# Mutations of a minibinder against a type I restriction modification specificity protein

The target is a bacterial type I restriction modification DNA specificity domain-containing protein.

Target sequence: MGKWKECIIGDIGTVVGGATPSTKKIDNYENGTIAWITPKDLSNFSGRYISRGERNITETGLKSCSAQLMPKNSVLFTSRAPIGYVAIAENEVCTNQGFKSVVPNENTDFLFLYYLLKYNKENIENMGSGTTFKEVSGKTMREIVVKVPETIEEQHKIAEILGTIDDKIEENVKINKNLAA

Starting binder sequence: DDDDDDRDRNRRFLEDLRELFQLLMFGVQQSDDLSDETKDRLIRALFKGFLDVAERLAEDEDEDDDDD

Co-folded model of the target and the binder:
Amino acid sequence: MGKWKECIIGDIGTVVGGATPSTKKIDNYENGTIAWITPKDLSNFSGRYISRGERNITETGLKSCSAQLMPKNSVLFTSRAPIGYVAIAENEVCTNQGFKSVVPNENTDFLFLYYLLKYNKENIENMGSGTTFKEVSGKTMREIVVKVPETIEEQHKIAEILGTIDDKIEENVKINKNLAA
Amino acid sequence: DDDDDDRDRNRRFLEDLRELFQLLMFGVQQSDDLSDETKDRLIRALFKGFLDVAERLAEDEDEDDDDD
Repeated sequence: MGKWKECIIGDIGTVVGGATPSTKKIDNYENGTIAWITPKDLSNFSGRYISRGERNITETGLKSCSAQLMPKNSVLFTSRAPIGYVAIAENEVCTNQGFKSVVPNENTDFLFLYYLLKYNKENIENMGSGTTFKEVSGKTMREIVVKVPETIEEQHKIAEILGTIDDKIEENVKINKNLAA
Repeated sequence: DDDDDDRDRNRRFLEDLRELFQLLMFGVQQSDDLSDETKDRLIRALFKGFLDVAERLAEDEDEDDDDD
């Protein structure tokens, strides 16, 4: 099983925030095909992978604001209202301002990163600032101390074990849907 | 209020149990006091325990399928 090391989130990936195109301009949203995720999209979300939001944006919308597209397998993390929803991008996506997501680097297994952020949710939430509603800044997110295996091979093994468990949970849900049909 | 949705309750229970498993697994993996062999044995036991619980819940749902 190899040793674990301390590092910061910024050592294992790139932290990416989001933006909201003006909602007063229908051209930013109508017939939008660019996945744009909000915390509301994750509030009743049951799964690991997300491919689109309830409302998505157009190329015009993307160009109108500072939202950045993240590649497939980026790990979305809500940074406010609430802190700590986690999902994996199934395709290229961007988000609103309620996220400080992590694009894994070449030495980081994306599925391990997903479980790492879920594991550290309470620690990350405790690093939030604000009097009424806590929020995690991009700087704070990058500087969160985590423990990771020293090798990517150990990351793969851990992700496989946890992924198998989640596959089993999803299999149980699918069995129940089939019985109801 | 969807109290007749036993499938959602069992899913939430299994998701909570998965979170507990992950907490224990990461705790075992990060230990400096356990040998690699002991870590492997503990992780395998936890994993088998989870799968056994998940399978029992699936069987209980089948036995409770007197929905007619």

All structures and binding outcomes are predictions drawn from computer-generated interfaces, not measurements.

## 1. L14D

As a result of L14D, predicted affinity falls sharply. Leu14, on the binder's first helix, rests against target Ile169 and Asn172. Aspartate puts a charge beside the nonpolar isoleucine, where shedding water is probably costly, although the candidate cannot be placed reliably on the target. The starting design remains the current lead.

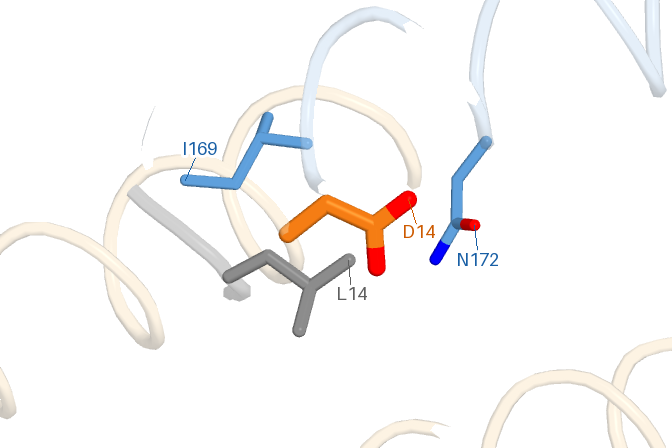
L14D laid onto the earlier pose, with the old side chain gray, the new one orange, and target Ile169 and Asn172 blue. Throughout, dashed lines are the polar contacts of just the one model drawn; a bond that most other predictions lack is treated as absent in the text.

## 2. L14I and I43V

The candidate assessed here carries L14I and I43V, and its predicted binding is far weaker than the current lead's. Binder Leu14 meets target Ile169 and Asn172, while Ile43, on the binder's second helix, only grazes target Ile161. Both replacements stay hydrophobic, suggesting that shape matters, but no dependable pose emerges and their effects cannot be separated.

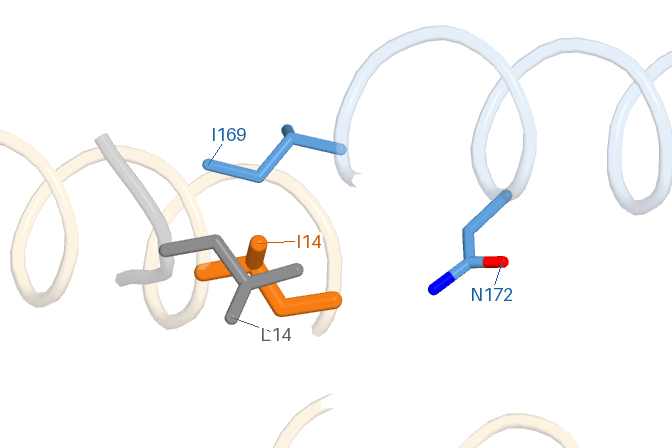
L14I beside target Ile169 and Asn172.

## 3. D36E

The effect of D36E on predicted binding is negative. Asp36, on the binder's second helix, makes only marginal contact with target Met1. Glutamate keeps the charge and adds a methylene group. The new pose is uncertain, and the old contact does not explain the loss.

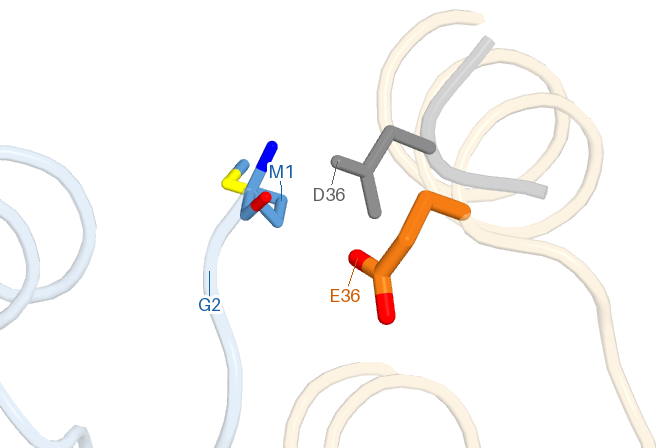
D36E with target Met1 and Gly2.

## 4. Q30I

The Q30I candidate is dropped, as it is predicted to bind worse. Gln30, on the binder's first helix, lies against target Trp4 and Lys147. A flexible, polar amide may suit the neighboring lysine better than branched isoleucine does, though there is no trustworthy pose to confirm this.

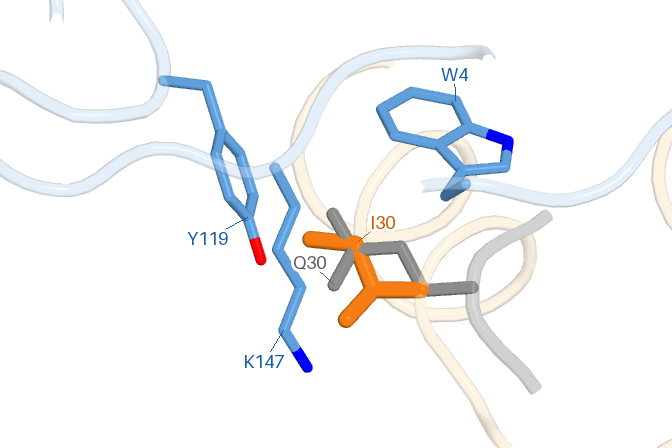
Q30I among target Trp4, Tyr119 and Lys147.

## 5. Q22A

Q22A is expected to make the design a looser binder than the current lead. Gln22, on the binder's first helix, hydrogen-bonds to the backbone of target Tyr115 and contacts that residue, Tyr119 and Leu162. Alanine has neither the amide nor the reach, a plausible cause of the loss, although its placement is unresolved.

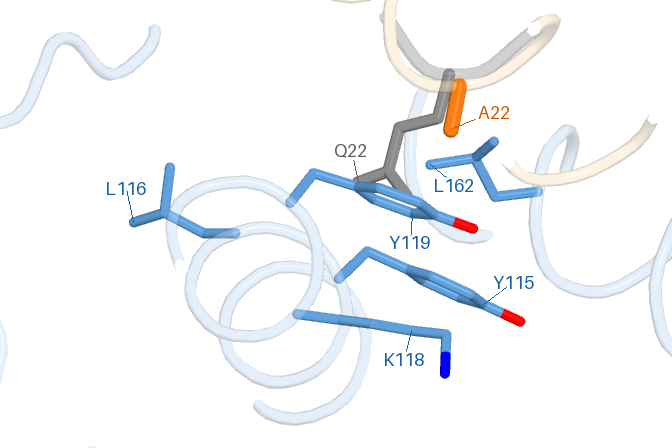
Q22A with target Tyr115, Tyr119, Leu162 and their neighbors.

## 6. R7Q and R18Y

With R7Q and R18Y, computed affinity drops steeply. On the binder's first helix, Arg7 touches target Asn176, while Arg18 lies across target Ile165 and Ile169 and forms a salt bridge with Asp166. Tyrosine cannot supply that charge pairing, but with two mutations and no reliable pose, neither can be singled out.

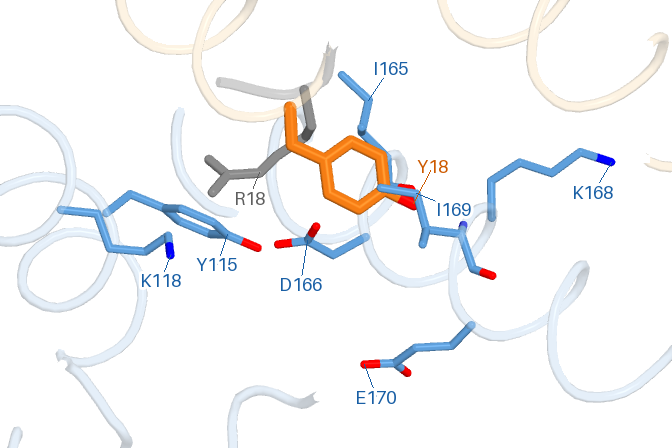
R18Y laid onto the earlier pose, near target Lys118, Ile165, Asp166 and Ile169.

## 7. Q29F

Here the candidate is Q29F, and its modelled binding is far stronger than the current lead's. Gln29, late in the binder's first helix, touches target Met1 and Trp4. Phenylalanine keeps the Trp4 contact, adds a backbone hydrogen bond to it, and reaches target Ile158, Ile161 and Leu162. The ring probably buries a hydrophobic patch that glutamine leaves uncovered.

Elsewhere, binder Gln22 gains contact with target Ile165 and hydrogen bonds to Asp166 and the Leu162 backbone, while binder Phe21 loses its contacts with target Ile161, Leu162 and Ile165. This candidate becomes the current lead.

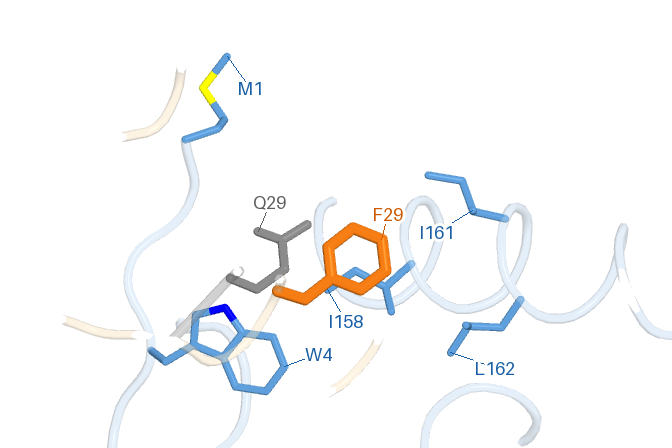
Q29F among target Met1, Trp4, Ile158, Ile161 and Leu162.

## 8. R18L

The predicted effect of R18L on binding is strongly negative. Binder Arg18 sits near the like charge of target Lys118, but also pairs with Asp166 and covers Ile165 and Ile169. Leucine gives no credible pose. Together with the earlier tyrosine candidate, this suggests that the salt bridge and arginine's reach outweigh any repulsion.

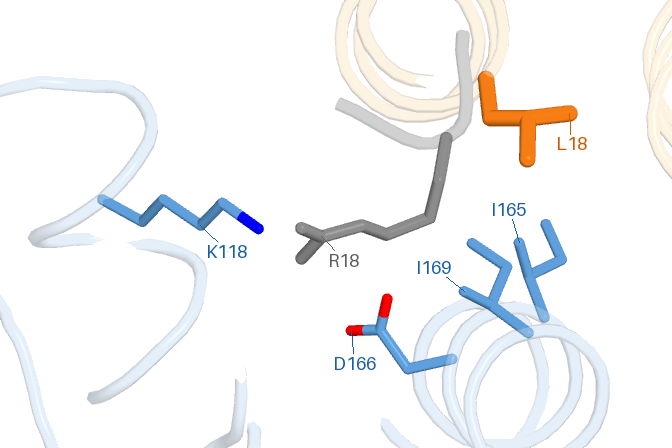
R18L with target Lys118, Ile165, Asp166 and Ile169.

## 9. F50I

The F50I candidate is set aside, with much poorer predicted binding. On the binder's second helix, both Phe50 and its replacement contact target Ile165 and Ile169. Binder Arg18 loses target Ile165, while binder Phe47 gains target Ile161. Since position 50 keeps its partners, the ring may simply cover them more fully than isoleucine can.

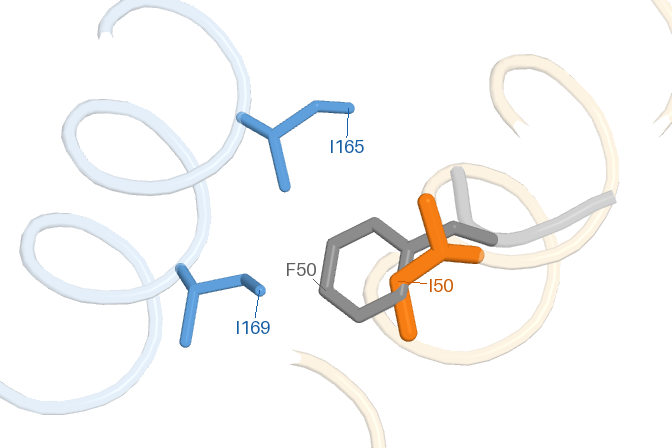
F50I beside target Ile165 and Ile169.

## 10. E61L

E61L is expected to leave binding neither tighter nor looser. Glu61, late in the binder's second helix, hydrogen-bonds to target Asn176, which leucine merely brushes. This peripheral bond appears to contribute little, perhaps because water competes for it. The mutation is not carried forward.

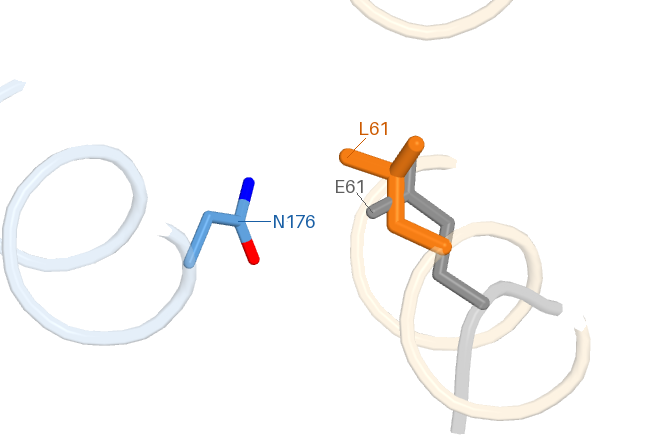
E61L beside target Asn176.

## 11. D8R and E19D

As a result of D8R and E19D, predicted affinity increases. Both lie on the binder's first helix, where position 8 has no persistent target contact before or after. Binder Glu19 scarcely reaches target Lys118, whereas the shorter Asp19 forms a salt bridge with it, and binder Gln22 gains a hydrogen bond to the same lysine. These interactions could explain the gain, but neither mutation is tested alone. Both join Q29F in the current lead.

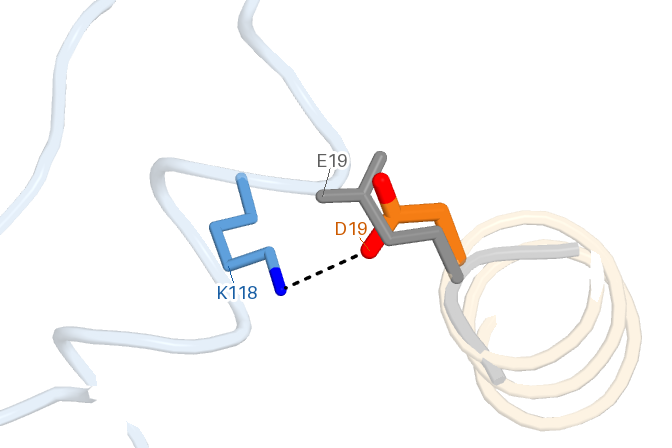
E19D beside target Lys118.

## 12. L23N

The candidate under assessment is L23N, and its computed binding is on par with the current lead's. Leu23, on the binder's first helix, leans on target Tyr119, and asparagine does the same. This contact apparently does not require a hydrophobic side chain. The current lead retains leucine.

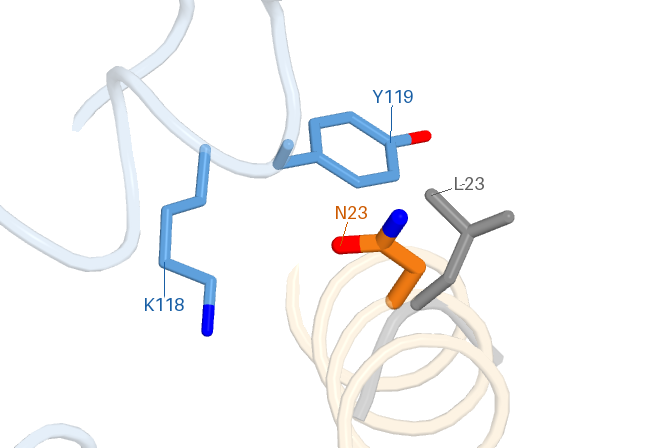
L23N with target Lys118 and Tyr119.

## 13. M25W

The effect of M25W on modelled binding is severely unfavorable. Met25, on the binder's first helix, fits against target Leu162 and Ile165. Tryptophan instead meets target Trp4, Ile158, Ile161 and Leu162, and the pose shifts.

Binder Phe21 and Phe47 gain hydrophobic contacts, but binder Asp19 loses its salt bridge, and binder Arg18 and Gln22 lose target Ile169 and Tyr115, respectively. The bulky indole seems to displace the helix from more valuable interactions.

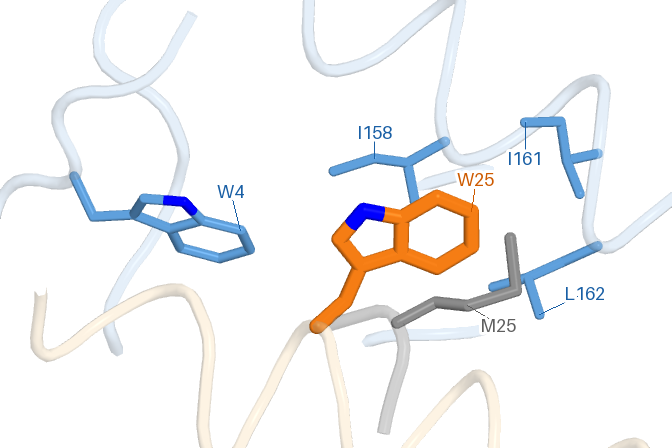
M25W with the old binder laid onto the new pose, near target Trp4, Ile158, Ile161 and Leu162.

## 14. E15Y and D32Y

The candidate with E15Y and D32Y brings no predicted gain or loss. On the binder's first helix, Glu15 skims target Ser46, whereas tyrosine settles against Ser46 and Ile169. Binder Arg18 adds a hydrogen bond to the target's Ser46 backbone and packing against Asp166. In the binder's loop, however, Asp32 forms a salt bridge with target Lys147, and its replacement finds no lasting partner. The changes may cancel, and neither is kept.

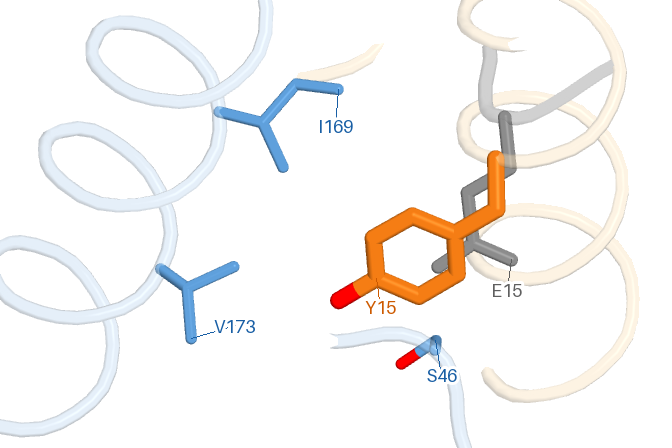
E15Y with target Ser46, Ile169 and Val173.

## 15. F47L

F47L is predicted to make the design a tighter binder than the current lead. On the binder's second helix, leucine preserves the contacts of Phe47 with target Thr164 and Ile165. Farther along, binder Ala54 gains contact with target Lys168, and binder Glu55 forms a salt bridge with that lysine. The smaller side chain may let the helix seat more closely. F47L is added to the current lead.

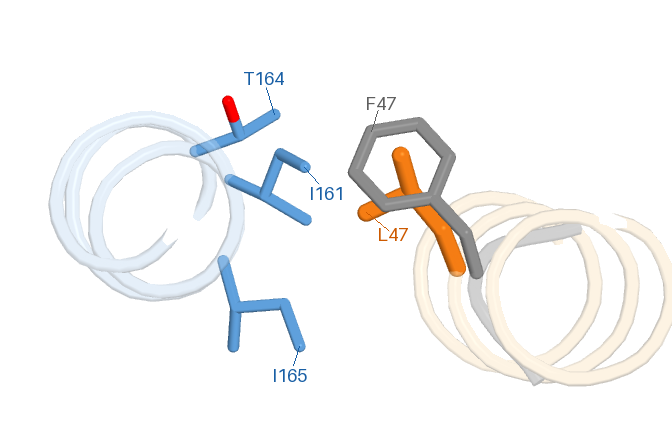
F47L among target Ile161, Thr164 and Ile165.

## 16. F50H and A58N

Following F50H and A58N, computed affinity decreases greatly. Binder Phe50 spans target Ile165 and Ile169, but histidine retains only Ile165. On the same binder helix, Asn58 meets target Asn172 more fully than alanine does. Binder Leu14, Gln22 and Ala54 lose contact with target Ile169, Ile165 and Lys168, respectively. As with F50I, the result fits a need for a large nonpolar ring, although A58N may share responsibility.

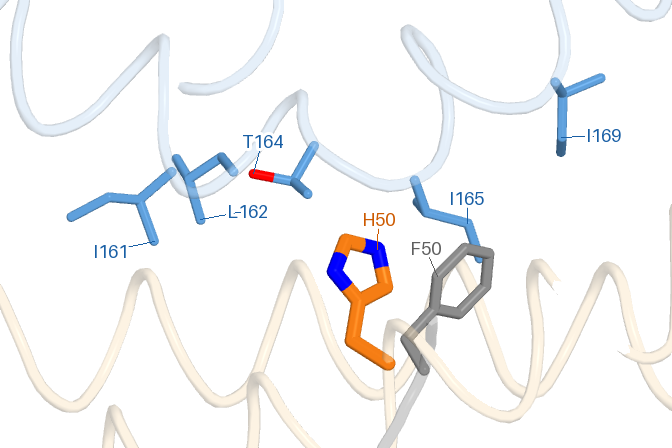
F50H with target Ile165, Ile169 and nearby helix residues.

## 17. Q30P

This candidate carries Q30P, and its predicted binding is much weaker than the current lead's. Binder Gln30 now hydrogen-bonds to target Tyr119 besides touching Trp4 and Lys147. Proline keeps only the packing and, lacking a backbone amide hydrogen, probably distorts the helix end. Binder Glu15, Phe21 and Met25 gain contacts, but binder Asp19 and Gln22 lose their bonds to target Lys118, and Gln22 also leaves target Tyr115.

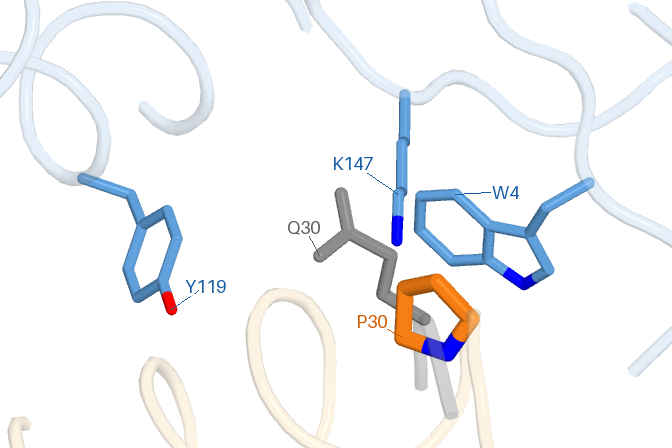
Q30P among target Trp4, Tyr119 and Lys147.

## 18. F26N and L47E

The combined effect of F26N and L47E on predicted binding is strongly negative. Phe26, on the binder's first helix, nestles among target Trp4, Phe112, Tyr115, Leu116, Tyr119 and Leu162, while binder Leu47 covers target Thr164 and Ile165. No convincing pose is found for the candidate. Both mutations put polar groups at largely nonpolar sites, so either could account for the loss.

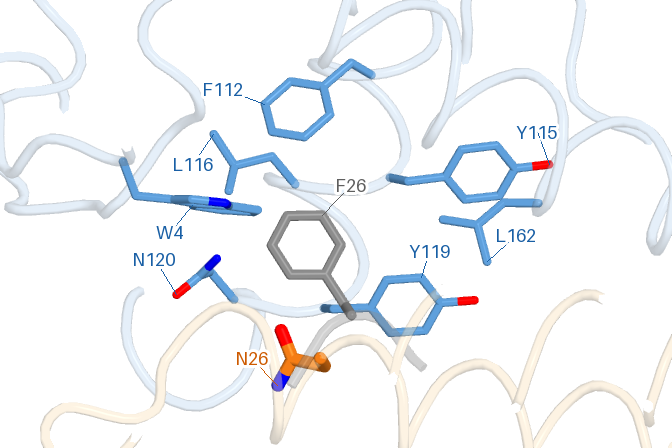
F26N among target Trp4, Phe112, Tyr115, Leu116, Tyr119 and Leu162.

## The final design and the target's preferences

The best design overall carries D8R, E19D, Q29F and F47L. Its interface is modelled with confidence, and it is predicted to bind far better than the starting design.

Final binder sequence: DDDDDDRRRNRRFLEDLRDLFQLLMFGVFQSDDLSDETKDRLIRALLKGFLDVAERLAEDEDEDDDDD

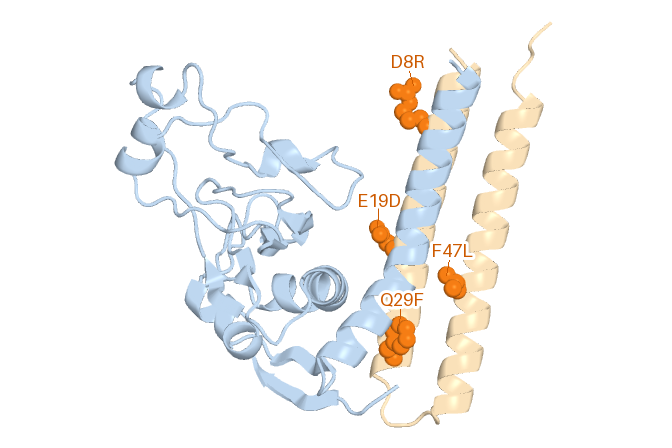
The final complex, with the target pale blue, the binder pale orange, and the side chains changed by D8R, E19D, Q29F and F47L as orange spheres.

The predictions favor a binder that covers the target's hydrophobic surface from Trp4 along the helix bearing Ile158, Ile161, Leu162, Ile165 and Ile169. Phenylalanine at binder positions 29 and 50 has the clearest support, and the contacts of binder Phe26 argue for a ring there too. Fit appears to matter more than bulk, with leucine preferred at binder positions 14 and 47 and methionine at 25.

Around this core, the predictions favor matched polar partners: binder Arg18 for target Asp166, and hydrogen-bonding glutamines at binder positions 22 and 30. Salt bridges from binder Asp19 and Glu55 to target Lys118 and Lys168 accompany predicted gains, though their own contributions are not isolated. Binder positions 23 and 61 tolerate the replacements tried.

The predictions weigh against charged or polar groups at the core hydrophobic positions, removal of binder Arg18, a smaller side chain at position 50, tryptophan at 25 and proline at 30.